Student: The target is a DUF4369 domain-containing protein from Maribacter. Its site consists mostly of strands, offering backbone for pairing and hydrophobic side chains among charged ones.

Target: MVKKIILSVLIISFFSCKKDHKRIRILSFKQEERLLVEPYGLMPYSMFNLRIKGYVNDTIYLRTEGVYNLEFKLHGKIDTLWNSDYYGEGPIECIFLPYKATEGQLDIEMKL

Starting minibinder: QRYRYEFDFENANPEAQQVFQQAARQFQRSRRLRRDTYYVRRRGRLYRVRAERDGDGYVFRLEDDPDQKLYIRILPQ

Co-folded model of the target and the binder:
Amino acid sequence: MVKKIILSVLIISFFSCKKDHKRIRILSFKQEERLLVEPYGLMPYSMFNLRIKGYVNDTIYLRTEGVYNLEFKLHGKIDTLWNSDYYGEGPIECIFLPYKATEGQLDIEMKL
Amino acid sequence: QRYRYEFDFENANPEAQQVFQQAARQFQRSRRLRRDTYYVRRRGRLYRVRAERDGDGYVFRLEDDPDQKLYIRILPQ
Repeated sequence: MVKKIILSVLIISFFSCKKDHKRIRILSFKQEERLLVEPYGLMPYSMFNLRIKGYVNDTIYLRTEGVYNLEFKLHGKIDTLWNSDYYGEGPIECIFLPYKATEGQLDIEMKL
Repeated sequence: QRYRYEFDFENANPEAQQVFQQAARQFQRSRRLRRDTYYVRRRGRLYRVRAERDGDGYVFRLEDDPDQKLYIRILPQ
């Protein structure tokens, strides 16, 4: 019973697969991090959302590739929400680059 | 021709970051009709964002707080 319930939850979660909605918390500033969102083929998308919030002790970069090619140079206290029209054209990848920052806490969320 | 938009928010506090994001969205959407002023309504306040050429890019400033800036570069990919 519990095993079947767990499997059902996993199937529902996998079937709803959050490939179009990703979140990451950056606590280590020693390496790049990548976050990829992809559309489901039957979903009526209208907007790409990128939320960046937190604090970093120096300058960082955050880049997007794919449908959108954007670069954000950010420093210190960050609370930015980027919105762009989106109609299911393809994937969008966000690349976090710690650059000069060595410490901080940064939440990054991408949603189609 | 594909383009990379670079946004430098280093000289913007969190409130200005939100205002500039909305102005930059308008700027990006009006590619063929760029303006020198963008209006942003946020939390019951109307912001006027001045846009000026800055070399090969643009600088946005809050009209009422010009120390708040966004630098924009548009690069071919």

How do they meet?

Tutor: All structures and outcomes here are computed predictions about the interface, not measurements. Binder Y5, F7 and F9 pair their backbone with target N69, E71 and K73, while the binder's first helix lies along target K77 to D85. Each candidate mutates the incumbent, the best design so far.

Student: What do the binder mutations E10->I, Q18->R and Q21->A do?

Tutor: Together they are predicted to impair binding. R18 gains a salt bridge to target D79, but loop residue 10 loses its bridge to target K73 and hydrogen bond to T59. In the helix, A21 only grazes target L81 and W82, where glutamine packs.

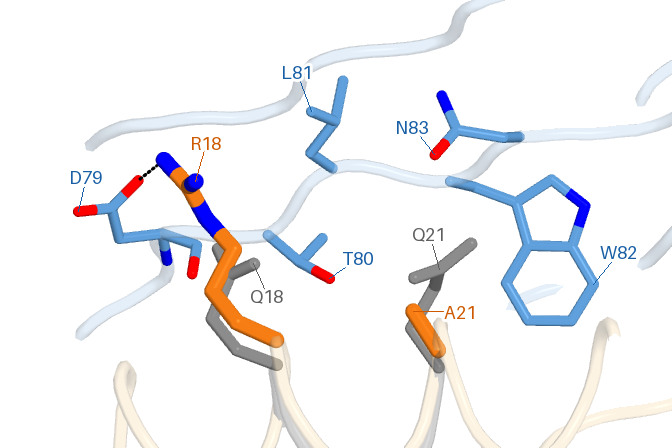
Q18->R and Q21->A near target D79 to N83, with old side chains gray, new ones orange and target residues blue. Here and below, any dashes link polar atoms that lie close in one sampled model; the text counts only contacts that most of the models share.

Student: And Q18->R with R25->Q?

Tutor: This pair is predicted to improve binding and becomes the incumbent. R18 forms a salt bridge with target D79 and rests against L81. Q25 trades a bridge to target D85 for contact with W82 and a hydrogen bond to N83's backbone. Either mutation could be responsible.

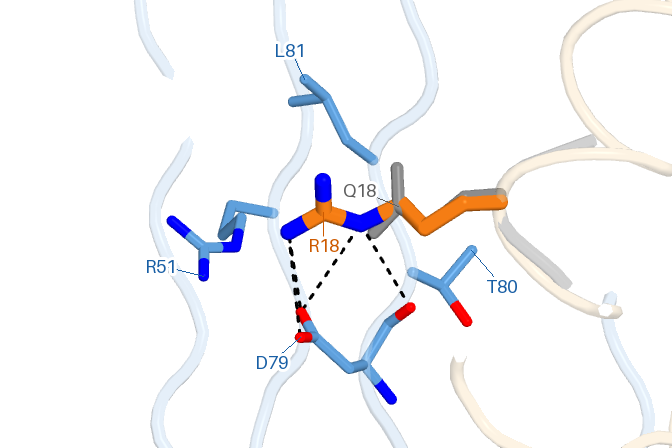
Q18->R beside target R51, D79, T80 and L81.

Student: What about F7->V and P14->K?

Tutor: They are predicted to impair binding severely, leaving no reliable complex. In the incumbent, F7 sits against target F72 and W82, and helix residue P14 against target K77. Valine may underfill its space, and lysine may repel K77.

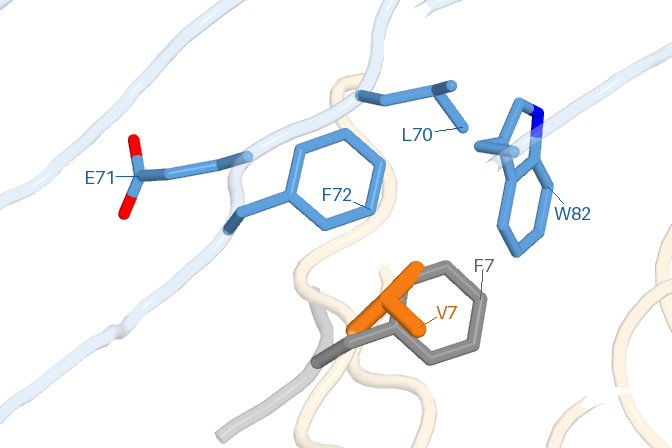
F7->V beside target L70, E71, F72 and W82.

Student: Suppose the helix takes R18->Q and Q25->N.

Tutor: Predicted binding is impaired. Q18 hydrogen-bonds to target D79 but cannot form the salt bridge. N25 engages target N83, while both it and binder A24 lose contact with target W82. The new polar contacts apparently do not compensate.

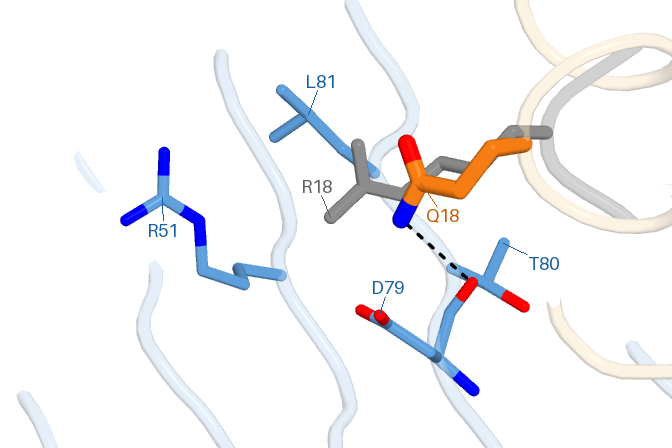
R18->Q near target R51, D79, T80 and L81.

Student: How does E10->Q fare alone?

Tutor: It is predicted to impair binding. Glutamine keeps the hydrogen bond to target T59 and still touches K73 and H75, but the K73 salt bridge and T59 packing disappear. Since the side chains are similar in size, the negative charge probably matters.

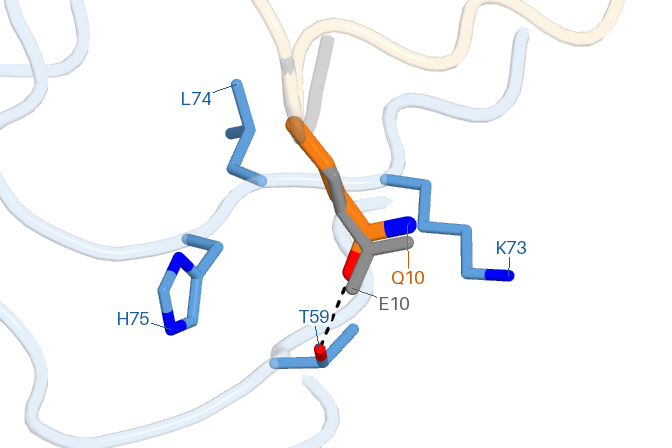
E10->Q among target T59, K73, L74 and H75.

Student: And P14->A?

Tutor: The prediction is impaired binding. Alanine still touches target K77, and binder E10 even gains a backbone hydrogen bond with target H75, so contacts do not explain it. Perhaps proline's rigid ring steadies this end of the helix.

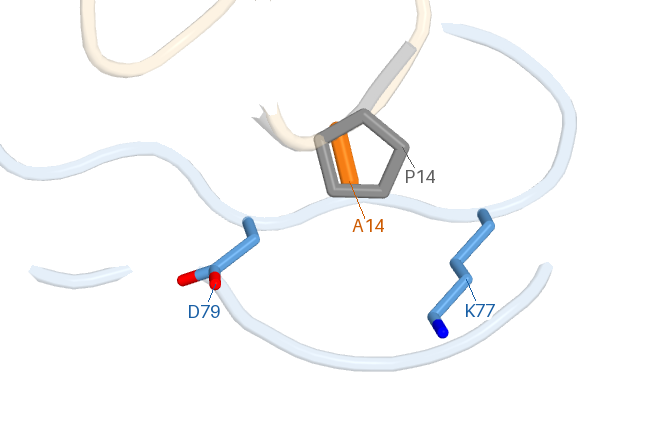
P14->A beside target K77 and D79.

Student: What happens with F7->Y and E10->R?

Tutor: This candidate is predicted to impair binding. Tyrosine preserves the strand pairing and contact with target F72 and W82. R10 still bonds to target T59 but puts positive charge beside K73, a plausible cost. Binder R18 also loses its bond to target D79's backbone, and binder Q25 its contact with W82.

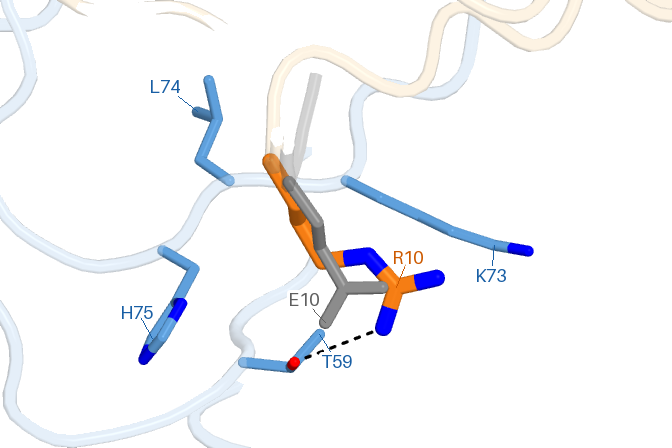
E10->R among target T59, K73, L74 and H75.

Student: What does F7->R do by itself?

Tutor: It is predicted to impair binding greatly, and the binder cannot be placed with confidence. A charged group is probably poorly suited to the aromatic surface of target F72 and W82 that phenylalanine covers.

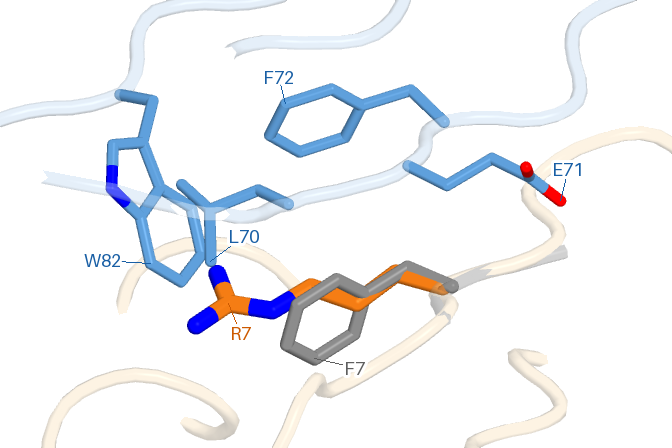
F7->R laid onto the earlier pose, near target L70, E71, F72 and W82.

Student: And F7->V alone?

Tutor: Predicted binding is sharply impaired, with no dependable pose, so valine does harm even without P14->K. Although it generally suits strands, it may be too short to reach target F72 and W82.

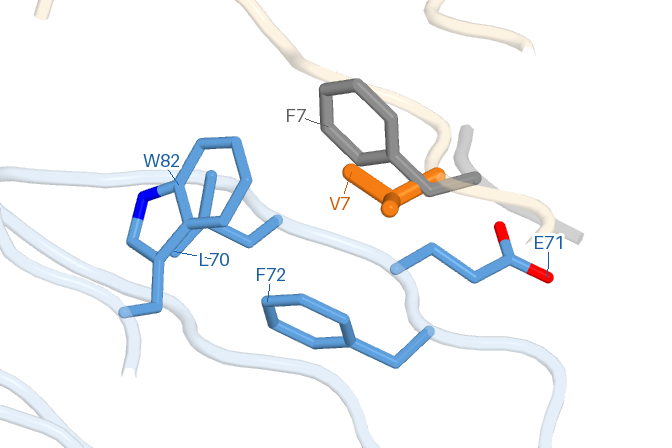
F7->V facing target L70, E71, F72 and W82.

Student: How about F7->M?

Tutor: That too is predicted to impair binding severely, and no trustworthy arrangement emerges. Methionine is long and hydrophobic, so those properties seem insufficient. Its flexible, unbranched chain may fit target F72 and W82 less snugly than the ring.

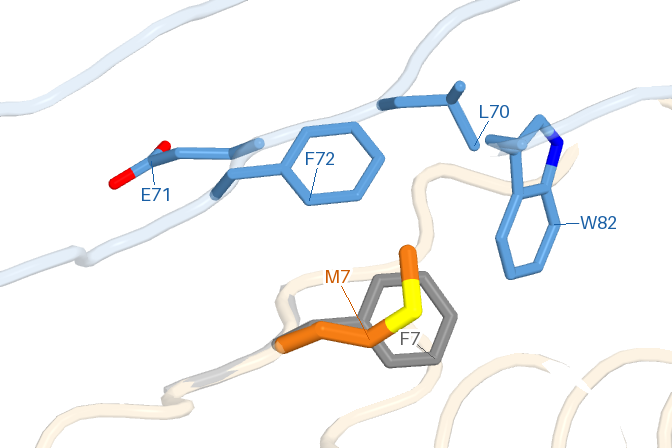
F7->M near target L70, E71, F72 and W82.

Student: What of F7->I, F9->R and E10->D together?

Tutor: They heavily impair predicted binding, leaving the complex unresolved. Isoleucine reshapes the strand's hydrophobic contact, arginine replaces a loop ring lying against target F72 and L74, and aspartate shortens the reach toward target K73. Their effects cannot be separated.

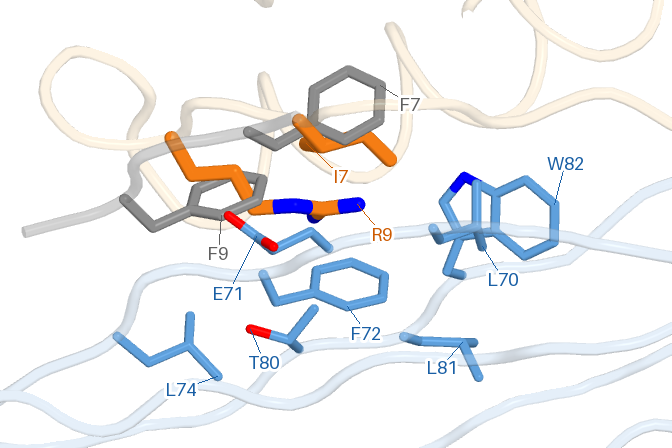
F7->I and F9->R near target F72, L74, T80 and W82.

Student: And E10->I, Q17->N and R18->Q?

Tutor: A large impairment of binding is predicted, without a credible pose. The mutations remove the charges that pair with target K73 and D79. Asparagine may also fall short of the hydrogen bonds that helix residue Q17 makes to target T80 and the backbone of K77 and D79.

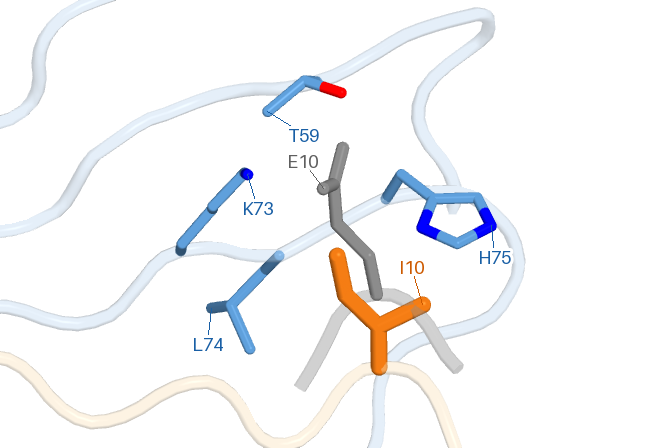
E10->I beside target T59, K73, L74 and H75.

Student: How about F7->L?

Tutor: Leucine is predicted to improve binding and joins the incumbent. It keeps the backbone pairing and the contact with target F72 and W82. Binder F9 now reaches target T80, and binder Q17 meets target I78 and D79, although binder Q28 leaves W82 and R18 loses its bond to D79's backbone. Leucine branches farther out than valine and is less flexible than methionine, so it may fill the space while letting its neighbours settle.

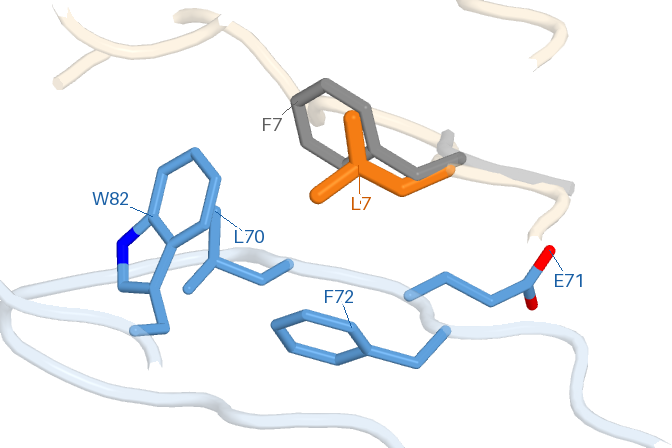
F7->L facing target L70, E71, F72 and W82.

Student: What follows from F9->E and P14->K?

Tutor: They are predicted to impair binding drastically, with no convincing placement. Glutamate replaces the ring covering target F72, L74 and T80, and lysine brings positive charge toward target K77. Either could be costly.

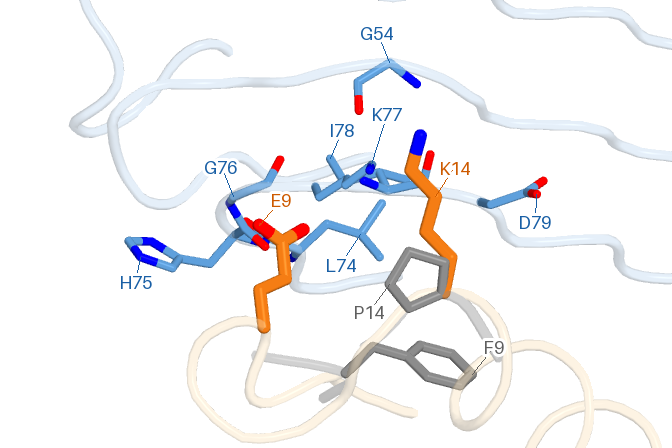
F9->E and P14->K laid onto the earlier pose, near target G54 and L74 to D79.

Student: And L7->Y, E10->L and R18->K?

Tutor: Modelled binding is badly impaired, and the pose is uncertain. L10 cannot form a salt bridge with target K73, Y7 adds bulk by target F72, and K18 changes the group facing target D79. Tyrosine retains its contacts in an earlier candidate, so it may not be the main cause.

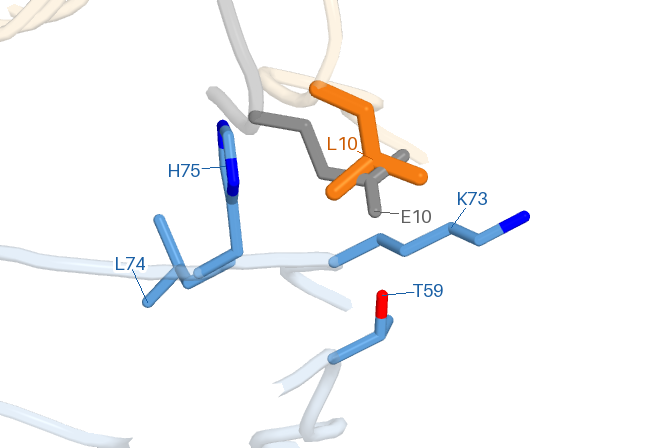
E10->L among target T59, K73, L74 and H75.

Student: What about E10->R with Q25->E?

Tutor: The pair is predicted to impair binding. E25 keeps the bond to target N83's backbone and adds packing there. R10 touches target L74 as well, but swaps attraction to K73 for like charge, which seems the likelier problem.

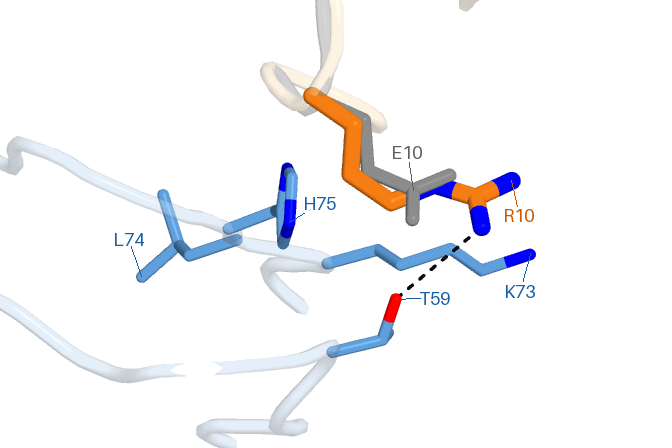
E10->R near target T59, K73, L74 and H75.

Student: How do Q21->S, R31->G and L46->R fare?

Tutor: They are predicted to improve binding greatly, and all enter the incumbent. Contacts hardly explain it. S21 only brushes target T80, L81 and W82, giving up glutamine's packing and its bond to L81's backbone, while binder R18 gains packing against target D79. Loop position 31 and strand position 46 make no lasting target contact before or after, so any effect of theirs is presumably indirect.

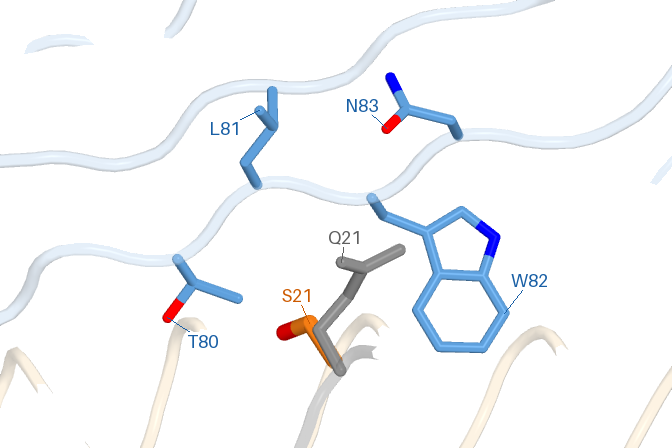
Q21->S beside target T80, L81, W82 and N83.

Student: And Y3->T, E6->K and S21->Y?

Tutor: Severely impaired binding is predicted, with no reliable docking. In the incumbent's first strand, Y3 grazes target N69 and E6 lies against target E71, where lysine might seem welcome. Tyrosine at 21 may crowd target L81 and W82, but nothing isolates it.

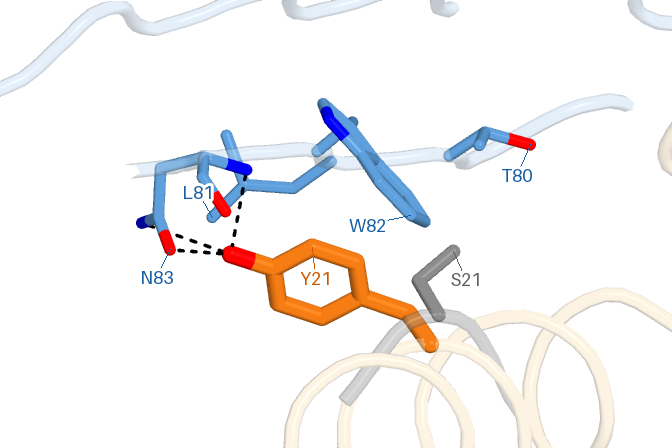
S21->Y near target T80, L81, W82 and N83.

Student: What do R4->K and F9->I do?

Tutor: They are predicted to impair binding. K4 touches target N69 just as arginine does. I9 keeps its backbone bond with target K73 and contact with L74 but loses F72 and T80, suggesting that the broad ring matters.

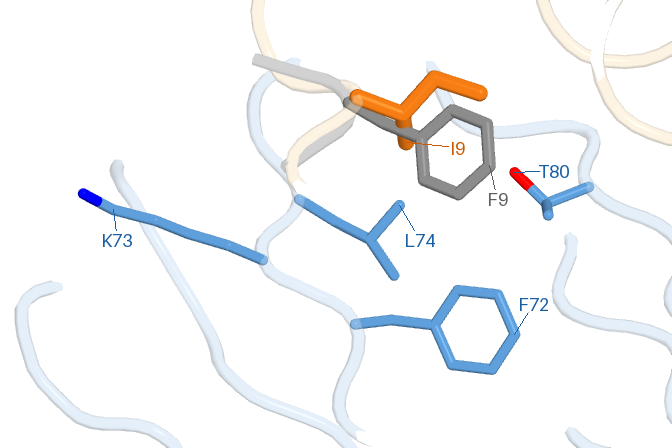
F9->I beside target F72, K73, L74 and T80.

Student: Which design is best overall?

Tutor: The incumbent carrying F7->L, Q18->R, Q21->S, R25->Q, R31->G and L46->R. Together these are predicted to improve binding greatly over the start, with a confidently modelled interface.

Final binder: QRYRYELDFENANPEAQRVFSQAAQQFQRSGRLRRDTYYVRRRGRRYRVRAERDGDGYVFRLEDDPDQKLYIRILPQ

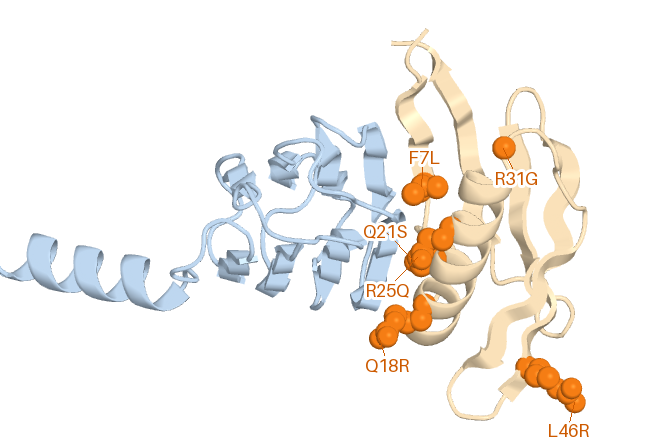
The final complex, with the target pale blue, the binder pale orange and side chains that differ from the start as orange spheres.

Student: So what does this target want from a binder?

Tutor: The predictions favor backbone pairing from binder positions 5, 7 and 9 to target N69, E71 and K73. Position 7 does best with leucine, then phenylalanine, against target F72 and W82. Position 9 appears to want phenylalanine's broad ring, position 10 a glutamate facing target K73, and position 14 proline.

Along the helix, the favored design uses Q17 to hydrogen-bond with target K77, D79 and T80, R18 to pair with target D79, and A24 and Q25 to cover target W82. Binder R18 and Q25 are supported as a pair, and S21, G31 and R46 only as a group.

The predictions argue against valine, methionine or arginine at binder position 7 and against removing the negative charge at 10. More tentatively, they disfavor charged or smaller residues at 9 and a bulky ring at 21.